User: What is the target?

Reply: It is an arthropod carbonyl reductase [NADPH] 1, possibly just one domain of it. The site is a largely hydrophobic surface where a strand edge lies among helices and loops.

User: The binder is a 71-residue minibinder.

Target: MAQRVAVVTGSNKGVGFAIVRALCSKFEGDVFLTARNEERGKAAVEKLKSEGLNPKFHLLDIENTESIKSLAGFLKKEYGGLDVLVNNAAIAYKVNIFIV

Starting binder: SEAARRIAAARRLARALTGQPPRVVVVPLPPRSEEEIAERIVRRVLEELRRRPERGPDEPVVVIPWRLRAQ

Predicted structure:
């Protein structure tokens, strides 16, 4: 029985960080804070731990294919997949709104 | 367009991470604060998880925050 897992891209600061905080409070599963910089990402995790939350960290640079493959392998091995992806690092600007 | 390109990039990332075609949800936000934006996004994530049909193999919910801007 696999643990549920959520990943938020670009989440060491700003809106992404707030999303991780909110997910940690409400999502039943592991929540991954990700960043392209390990030091900043781990500092963000420690901030949330000081608030009584328990996010996890994984390095992710969405512009780097090997970084993406590393996370994919980790998720497959440890969780068998991924339940939620919040792609915050590529926030879209308004052009037209449509349902996929 | 820039929006279409970002949606395509999110689809590529989700597929690269899971090996599965994603169920993509775009969340249009008239943002005020980062906390308000985050709460709206998480509410939609939890709503989509509840609405999923009986679960089969992993099929991720992919959320793309969509900030409405004048530029």

How do they fit together?

Reply: The binder's second strand pairs with target Asp83, Leu85 and Asn87. Its first helix lies against target Ile68, Leu71 and Leu82, and its second runs from target Val15 to Phe27. All structures here, and all gains, losses and ties, are computed estimates rather than measurements.

User: The mutations I name are in the binder, and their contacts are on the target. Take leucine 17 to threonine, valine 63 to phenylalanine and arginine 69 to leucine. Leu17 rests on Leu71, Ala72, Leu82 and Leu85, Val63 pairs with the strand and touches Val86, and Arg69 meets Tyr93. What is the expected affinity change?

Reply: None to speak of, so the starting design remains the parent, the best so far. The pose shifts, and Thr17 trades Leu71 and Leu85 for Leu75 and Gly81. Phe63 adds Val84, while Leu69 keeps Tyr93. Gains and losses may cancel.

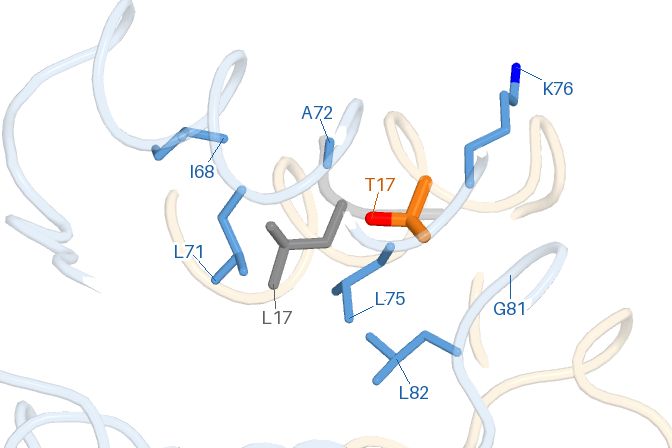
Leucine 17 to threonine near target Leu71, Ala72, Leu75 and Leu82, with the old side chain gray, the new one orange and target residues blue. Dashes in these pictures mark polar contacts in a single prediction; the text follows the consensus of the predictions, so the two can differ.

User: Good or bad for predicted binding: valine 42 to tryptophan, valine 62 to tryptophan and isoleucine 64 to valine? Val42 contacts Ala22, Leu23 and Lys26, Val62 contacts Leu85, and Ile64 has no steady partner.

Reply: Bad, so the parent stays. The tryptophans reach the same partners and Val64 grazes Asn87, but the pose moves and binder Leu46 loses target Lys26. The bulky rings may not fit the original arrangement.

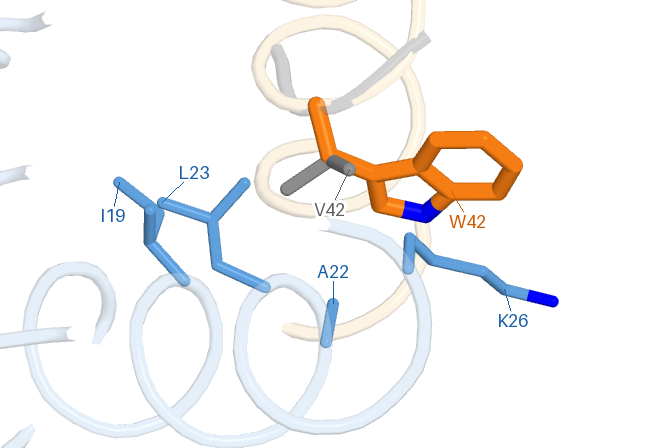
Valine 42 to tryptophan beside target Ala22, Leu23 and Lys26.

User: Glu34 touches Gly14 and Val15, while Val61 and Arg67 hydrogen-bond to the target backbone. What happens to predicted affinity with glutamate 34 to aspartate, valine 61 to isoleucine and arginine 67 to leucine?

Reply: It rises, and this variant becomes the parent. Asp34 keeps Val15, Ile61 keeps its strand pairing, and Leu67 gives up a backbone bond with Ala92 to pack against Ile91. That hydrophobic match plausibly helps, though the mutations are not separated.

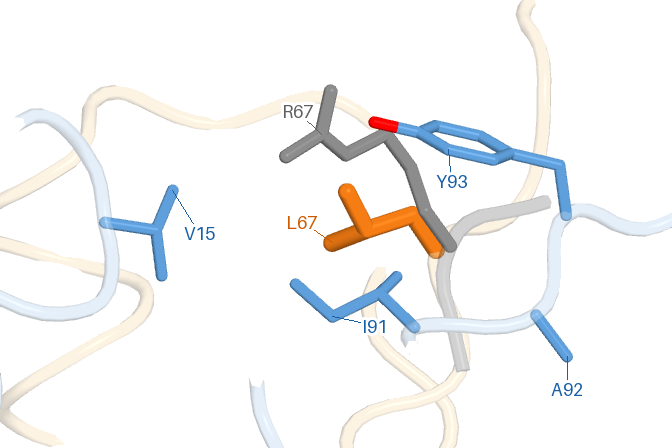
Arginine 67 to leucine near target Ile91, Ala92 and Tyr93.

User: Do arginine 6 to isoleucine, valine 63 to isoleucine and arginine 69 to proline push predicted affinity up or down? Arg6 grazes Ala90 and Ile91, Val63 sits on Val86, and Arg69 now meets Asn96.

Reply: Up, and all three carry forward. Ile6 packs against Ile91, Ile63 keeps valine's contacts, and Pro69 has no steady partner. A nonpolar residue at 6 may suit this patch better than a charge.

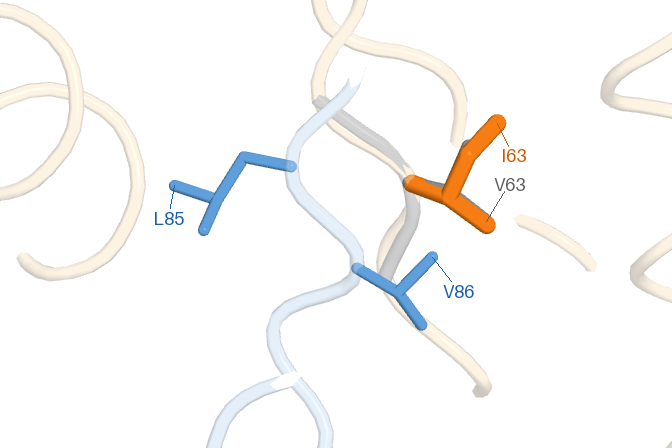
Valine 63 to isoleucine beside target Leu85 and Val86.

User: What change is expected from glutamate 39 to serine with leucine 67 to alanine? Glu39 has no steady contact, and Leu67 lies on Tyr93 in this model.

Reply: A decrease, so neither is kept. Ser39 stays free and Ala67 still reaches Tyr93. Alanine probably buries less surface, though serine could also weaken the binder's helix.

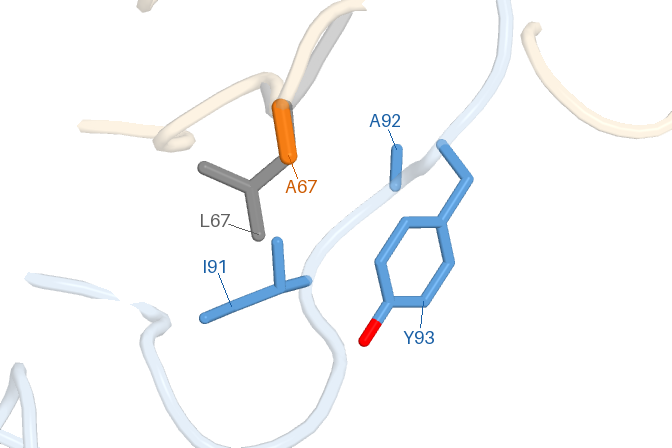
Leucine 67 to alanine near target Ile91, Ala92 and Tyr93.

User: Thr18 touches Leu82, and Trp66 touches Ile97. Are threonine 18 to serine and tryptophan 66 to phenylalanine predicted to be good or bad for binding?

Reply: Good, and this is the new parent. Both smaller residues keep their partners, and binder Ile41 picks up target Val86. The binder may seat more comfortably, but the contacts say little about why.

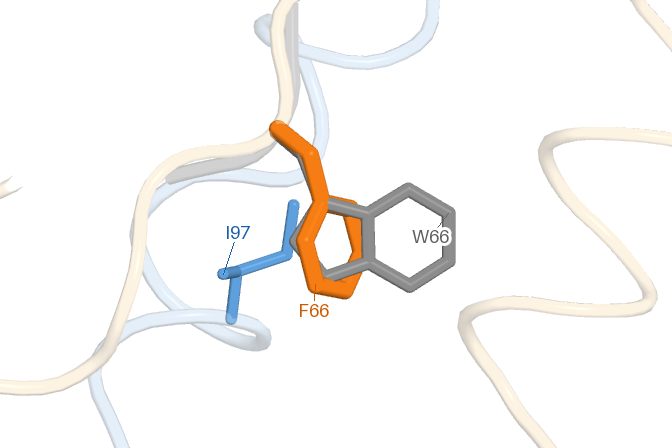
Tryptophan 66 to phenylalanine beside target Ile97.

User: What happens to modelled affinity with leucine 17 to valine, proline 31 to leucine and leucine 68 to methionine? Leu17 has its original partners, Pro31 has none, and Leu68 brushes Ile97 and Phe98.

Reply: It falls sharply, and the parent stands. Val17 trades Leu71 and Leu85 for Leu75 and Gly81, while Leu31 and Met68 make no steady contact. Threonine made the same trade without a net penalty, so that alone cannot explain this. Losing the loop proline may contribute.

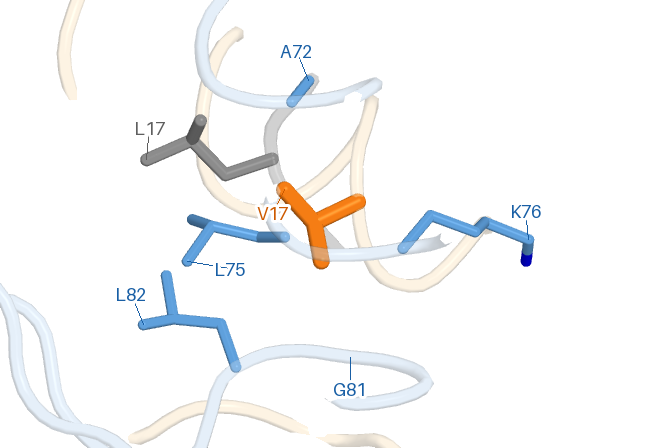
Leucine 17 to valine near target Ala72, Leu75 and Leu82, with the old binder laid onto the new pose.

User: Up or down in the predictions: serine 18 to threonine, glutamate 35 to threonine and alanine 70 to glycine? Ser18 touches Leu82, Glu35 skims Ala18, and Ala70 is free.

Reply: Down, so they are dropped. The contacts are unchanged and offer no explanation. The result fits a preference for serine at 18 without isolating it.

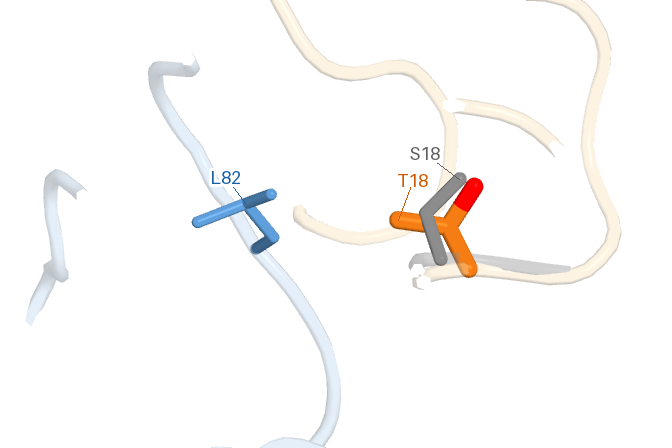
Serine 18 to threonine beside target Leu82.

User: Ala38 sits on Ala18 and Ile19, and Ile41 on Ile19 and Val86. Arg55 forms a salt bridge with Asp83 and hydrogen-bonds to the backbone of Gln3 and Tyr79. What is expected from alanine 38 to glutamate, isoleucine 41 to leucine and arginine 55 to alanine?

Reply: A large decrease, leaving the parent in place. Glu38 loses Ile19, Leu41 loses Val86, and Ala55 only grazes Arg4. Removing arginine's polar network and putting a charge on a nonpolar patch could both be costly.

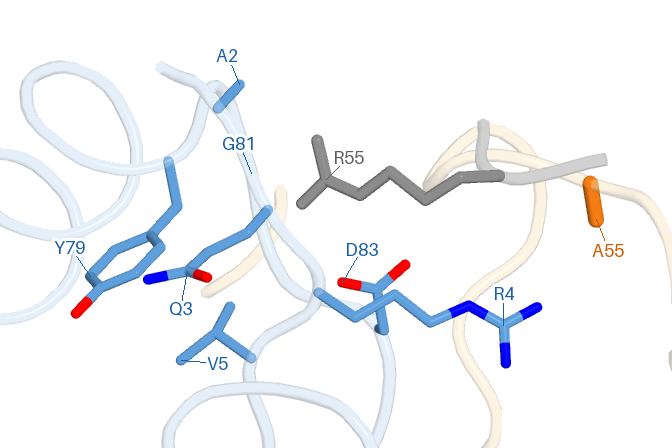
Arginine 55 to alanine near target Gln3, Arg4, Tyr79 and Asp83.

User: Good or bad for computed binding: isoleucine 41 to proline, leucine 46 to glycine and leucine 49 to serine? Ile41 meets Ile19 and Val86, Leu46 meets Lys26, and Leu49 covers Phe27 and Val84.

Reply: Very bad, and none is kept. Pro41 retains only Ile19, Gly46 loses contact, and Ser49 barely reaches the target. Hydrophobic packing is lost, and proline and glycine probably destabilize the helix too.

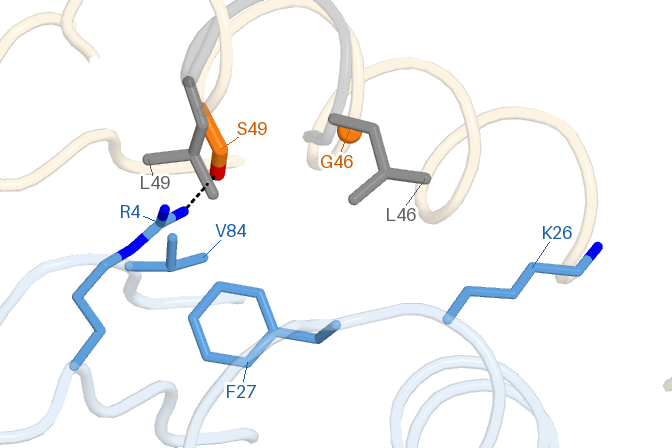
Leucine 49 to serine and leucine 46 to glycine near target Lys26, Phe27 and Val84.

User: Neither Ala3 nor Pro69 has a steady partner. What happens to predicted affinity with alanine 3 to proline and proline 69 to glutamate?

Reply: It holds steady, and so does the parent. Pro3 reaches Ile99 and Glu69 reaches Lys94, but these peripheral contacts seem to add little.

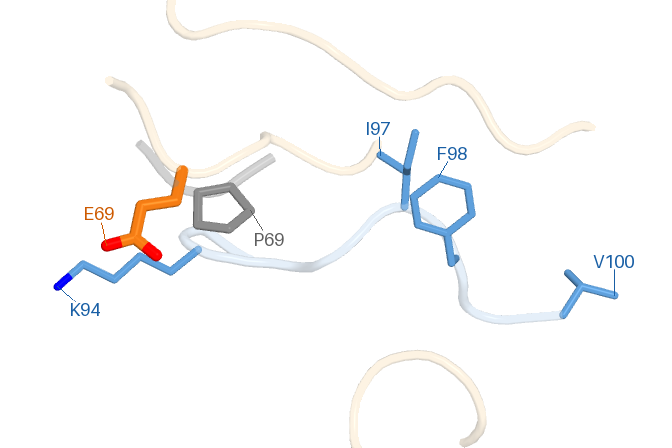
Proline 69 to glutamate near target Lys94, Ile97 and Phe98.

User: Which way do glutamate 2 to lysine and isoleucine 41 to glutamate push modelled affinity? Glu2 is free, and Ile41 lies on Ile19 and Val86.

Reply: Far down, so both are discarded. Lys2 finds Tyr93, but Glu41 has no steady contact, and the pose shifts. The likely cause is a charge replacing a side chain that fills a hydrophobic space.

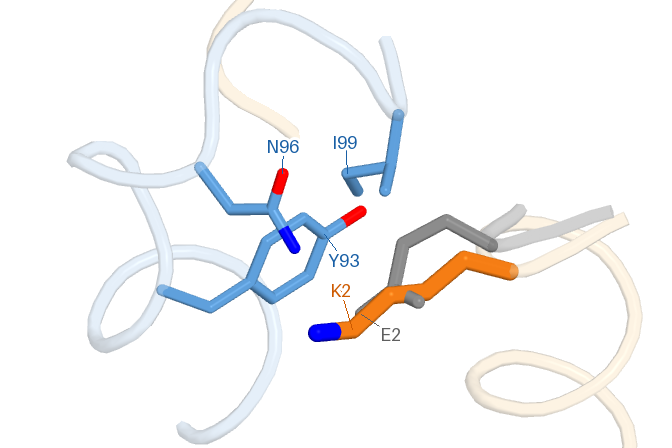
Glutamate 2 to lysine near target Tyr93, Asn96 and Ile99.

User: What change is expected from isoleucine 63 to valine with proline 69 to glutamate? Ile63 pairs with Leu85 and Asn87 and touches Val86, while Pro69 is free.

Reply: Essentially none, and the parent is unchanged. Val63 loses Val86 but keeps the backbone bonds, and Glu69 brushes Ala92 and Lys94. Strand pairing seems to matter more at 63 than the exact side chain.

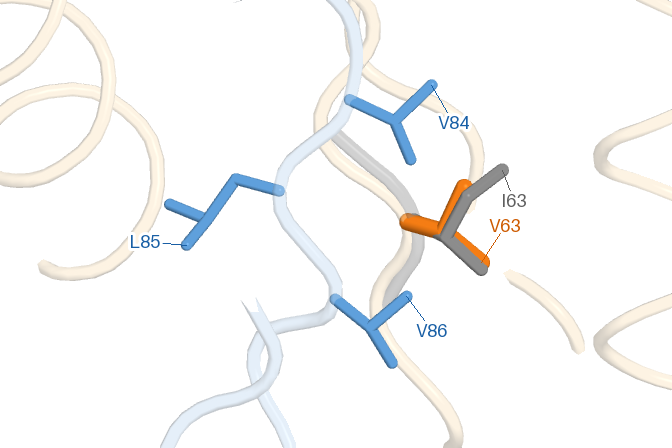
Isoleucine 63 to valine beside target Val84, Leu85 and Val86.

User: Leu49 covers Phe27 and Val84, Pro65 touches Val86 and Ile91, and Leu67 touches Ile91. Are leucine 49 to glutamate, proline 65 to isoleucine and leucine 67 to aspartate good or bad for predicted binding?

Reply: Very bad, so the parent stays. Glu49 gains a salt bridge with Arg4 and Ile65 a backbone bond with Asn87, but Ile65 loses Ile91 and Asp67 only skims it. The new bonds probably cannot repay the cost of placing charges against nonpolar surfaces.

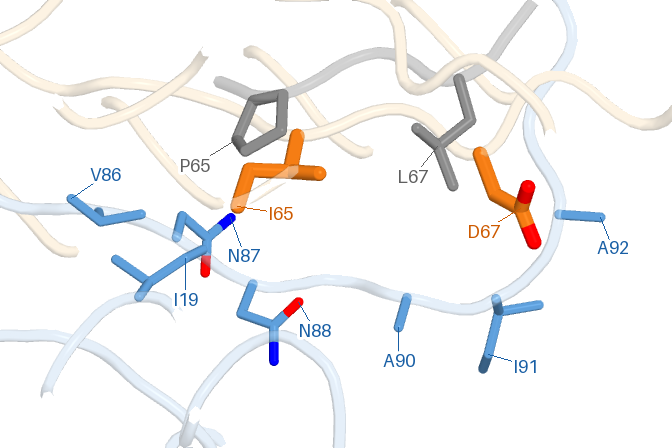
Proline 65 to isoleucine and leucine 67 to aspartate near target Val86, Asn87 and Ile91.

User: What happens to computed affinity with glutamate 2 to tyrosine, isoleucine 37 to phenylalanine and leucine 67 to tyrosine? Glu2 is free, Ile37 meets Val15, and Leu67 meets Ile91.

Reply: It drops steeply, and nothing carries forward. Tyr2 grazes Val95 and Phe37 keeps Val15, but Tyr67 has no steady contact, and binder Phe66 loses target Ile97. The ring at 67 may not fit where leucine does.

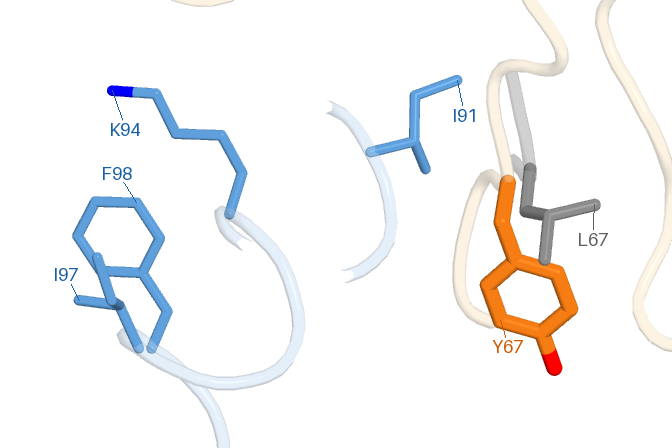
Leucine 67 to tyrosine near target Ile91, Lys94, Ile97 and Phe98.

User: Do glutamate 2 to aspartate, isoleucine 61 to valine and leucine 67 to arginine send predicted affinity up or down? Glu2 is free, Ile61 pairs with Asp83 and Leu85, and Leu67 rests on Ile91.

Reply: Down, so the parent holds. Asp2 stays free and Val61 keeps the pairing, but Arg67 leaves Ile91 and only brushes Val15. This again suggests that leucine suits position 67.

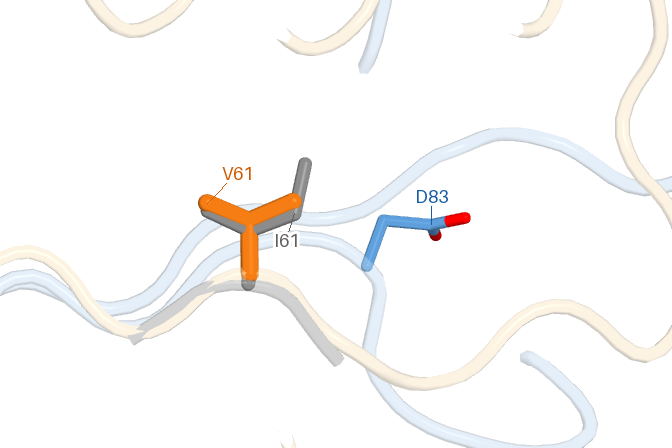
Isoleucine 61 to valine beside target Asp83.

User: What is expected from alanine 14 to glycine, proline 69 to glutamate and alanine 70 to proline? Ala14 barely reaches Leu85, and the others have no steady partner.

Reply: No real change, and the parent is retained. Gly14 still skims Leu85, Glu69 meets Lys94, and Pro70 stays free. These positions seem to bear little of the interface.

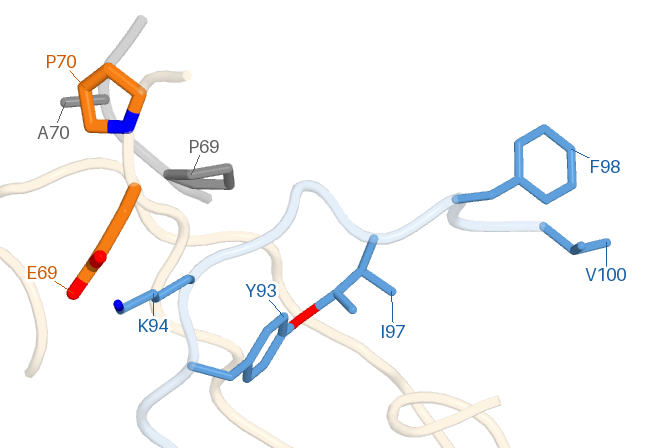
Proline 69 to glutamate and alanine 70 to proline near target Tyr93, Lys94 and Ile97.

User: Which design comes out best overall?

Reply: The parent formed by adding Ser18 and Phe66, which also carries Ile6, Asp34, Ile61, Ile63, Leu67 and Pro69. It is predicted to bind far better than the start, with a confidently modelled interface.

Final binder: SEAARIIAAARRLARALSGQPPRVVVVPLPPRSDEEIAERIVRRVLEELRRRPERGPDEPIVIIPFLLPAQ

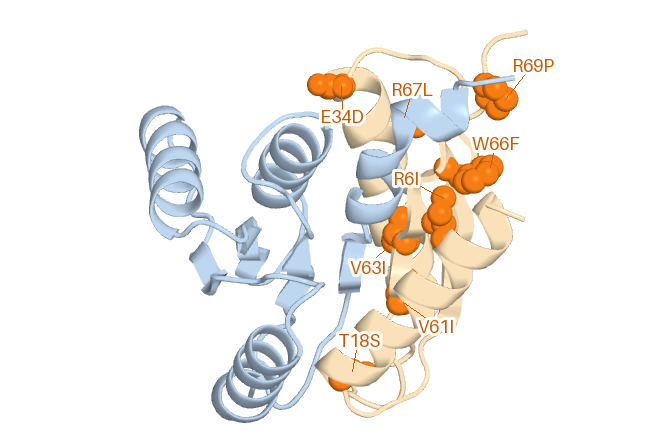
The final complex, with the target pale blue, the binder pale orange and side chains that differ from the start as orange spheres.

User: What does this target want from a binder?

Reply: The predictions favor a paired strand flanked by hydrophobic helix faces, though grouped mutations make individual roles inferences. Binder positions 61 and 63 bond to the backbone of target Asp83, Leu85 and Asn87, and isoleucine suits both. Leucine at 67 covers target Ile91, and variants with alanine, aspartate, tyrosine or arginine there all fare worse.

On the binder's second helix, the predictions favor Ala38 and Ile41 against target Ile19, Val42 against target Leu23, and Leu49 against target Phe27 and Val84. On the first, nonpolar Ile6, Leu13 and Leu17 pack against the target. Binder Arg55 supplies a polar anchor at target Asp83, and the smaller Ser18 and Phe66 are favored as a pair, while position 69 is tolerant.

The predictions argue against charges at 38, 41, 49 or 67, bulky rings at 42, 62 or 67, and proline or glycine within the second helix.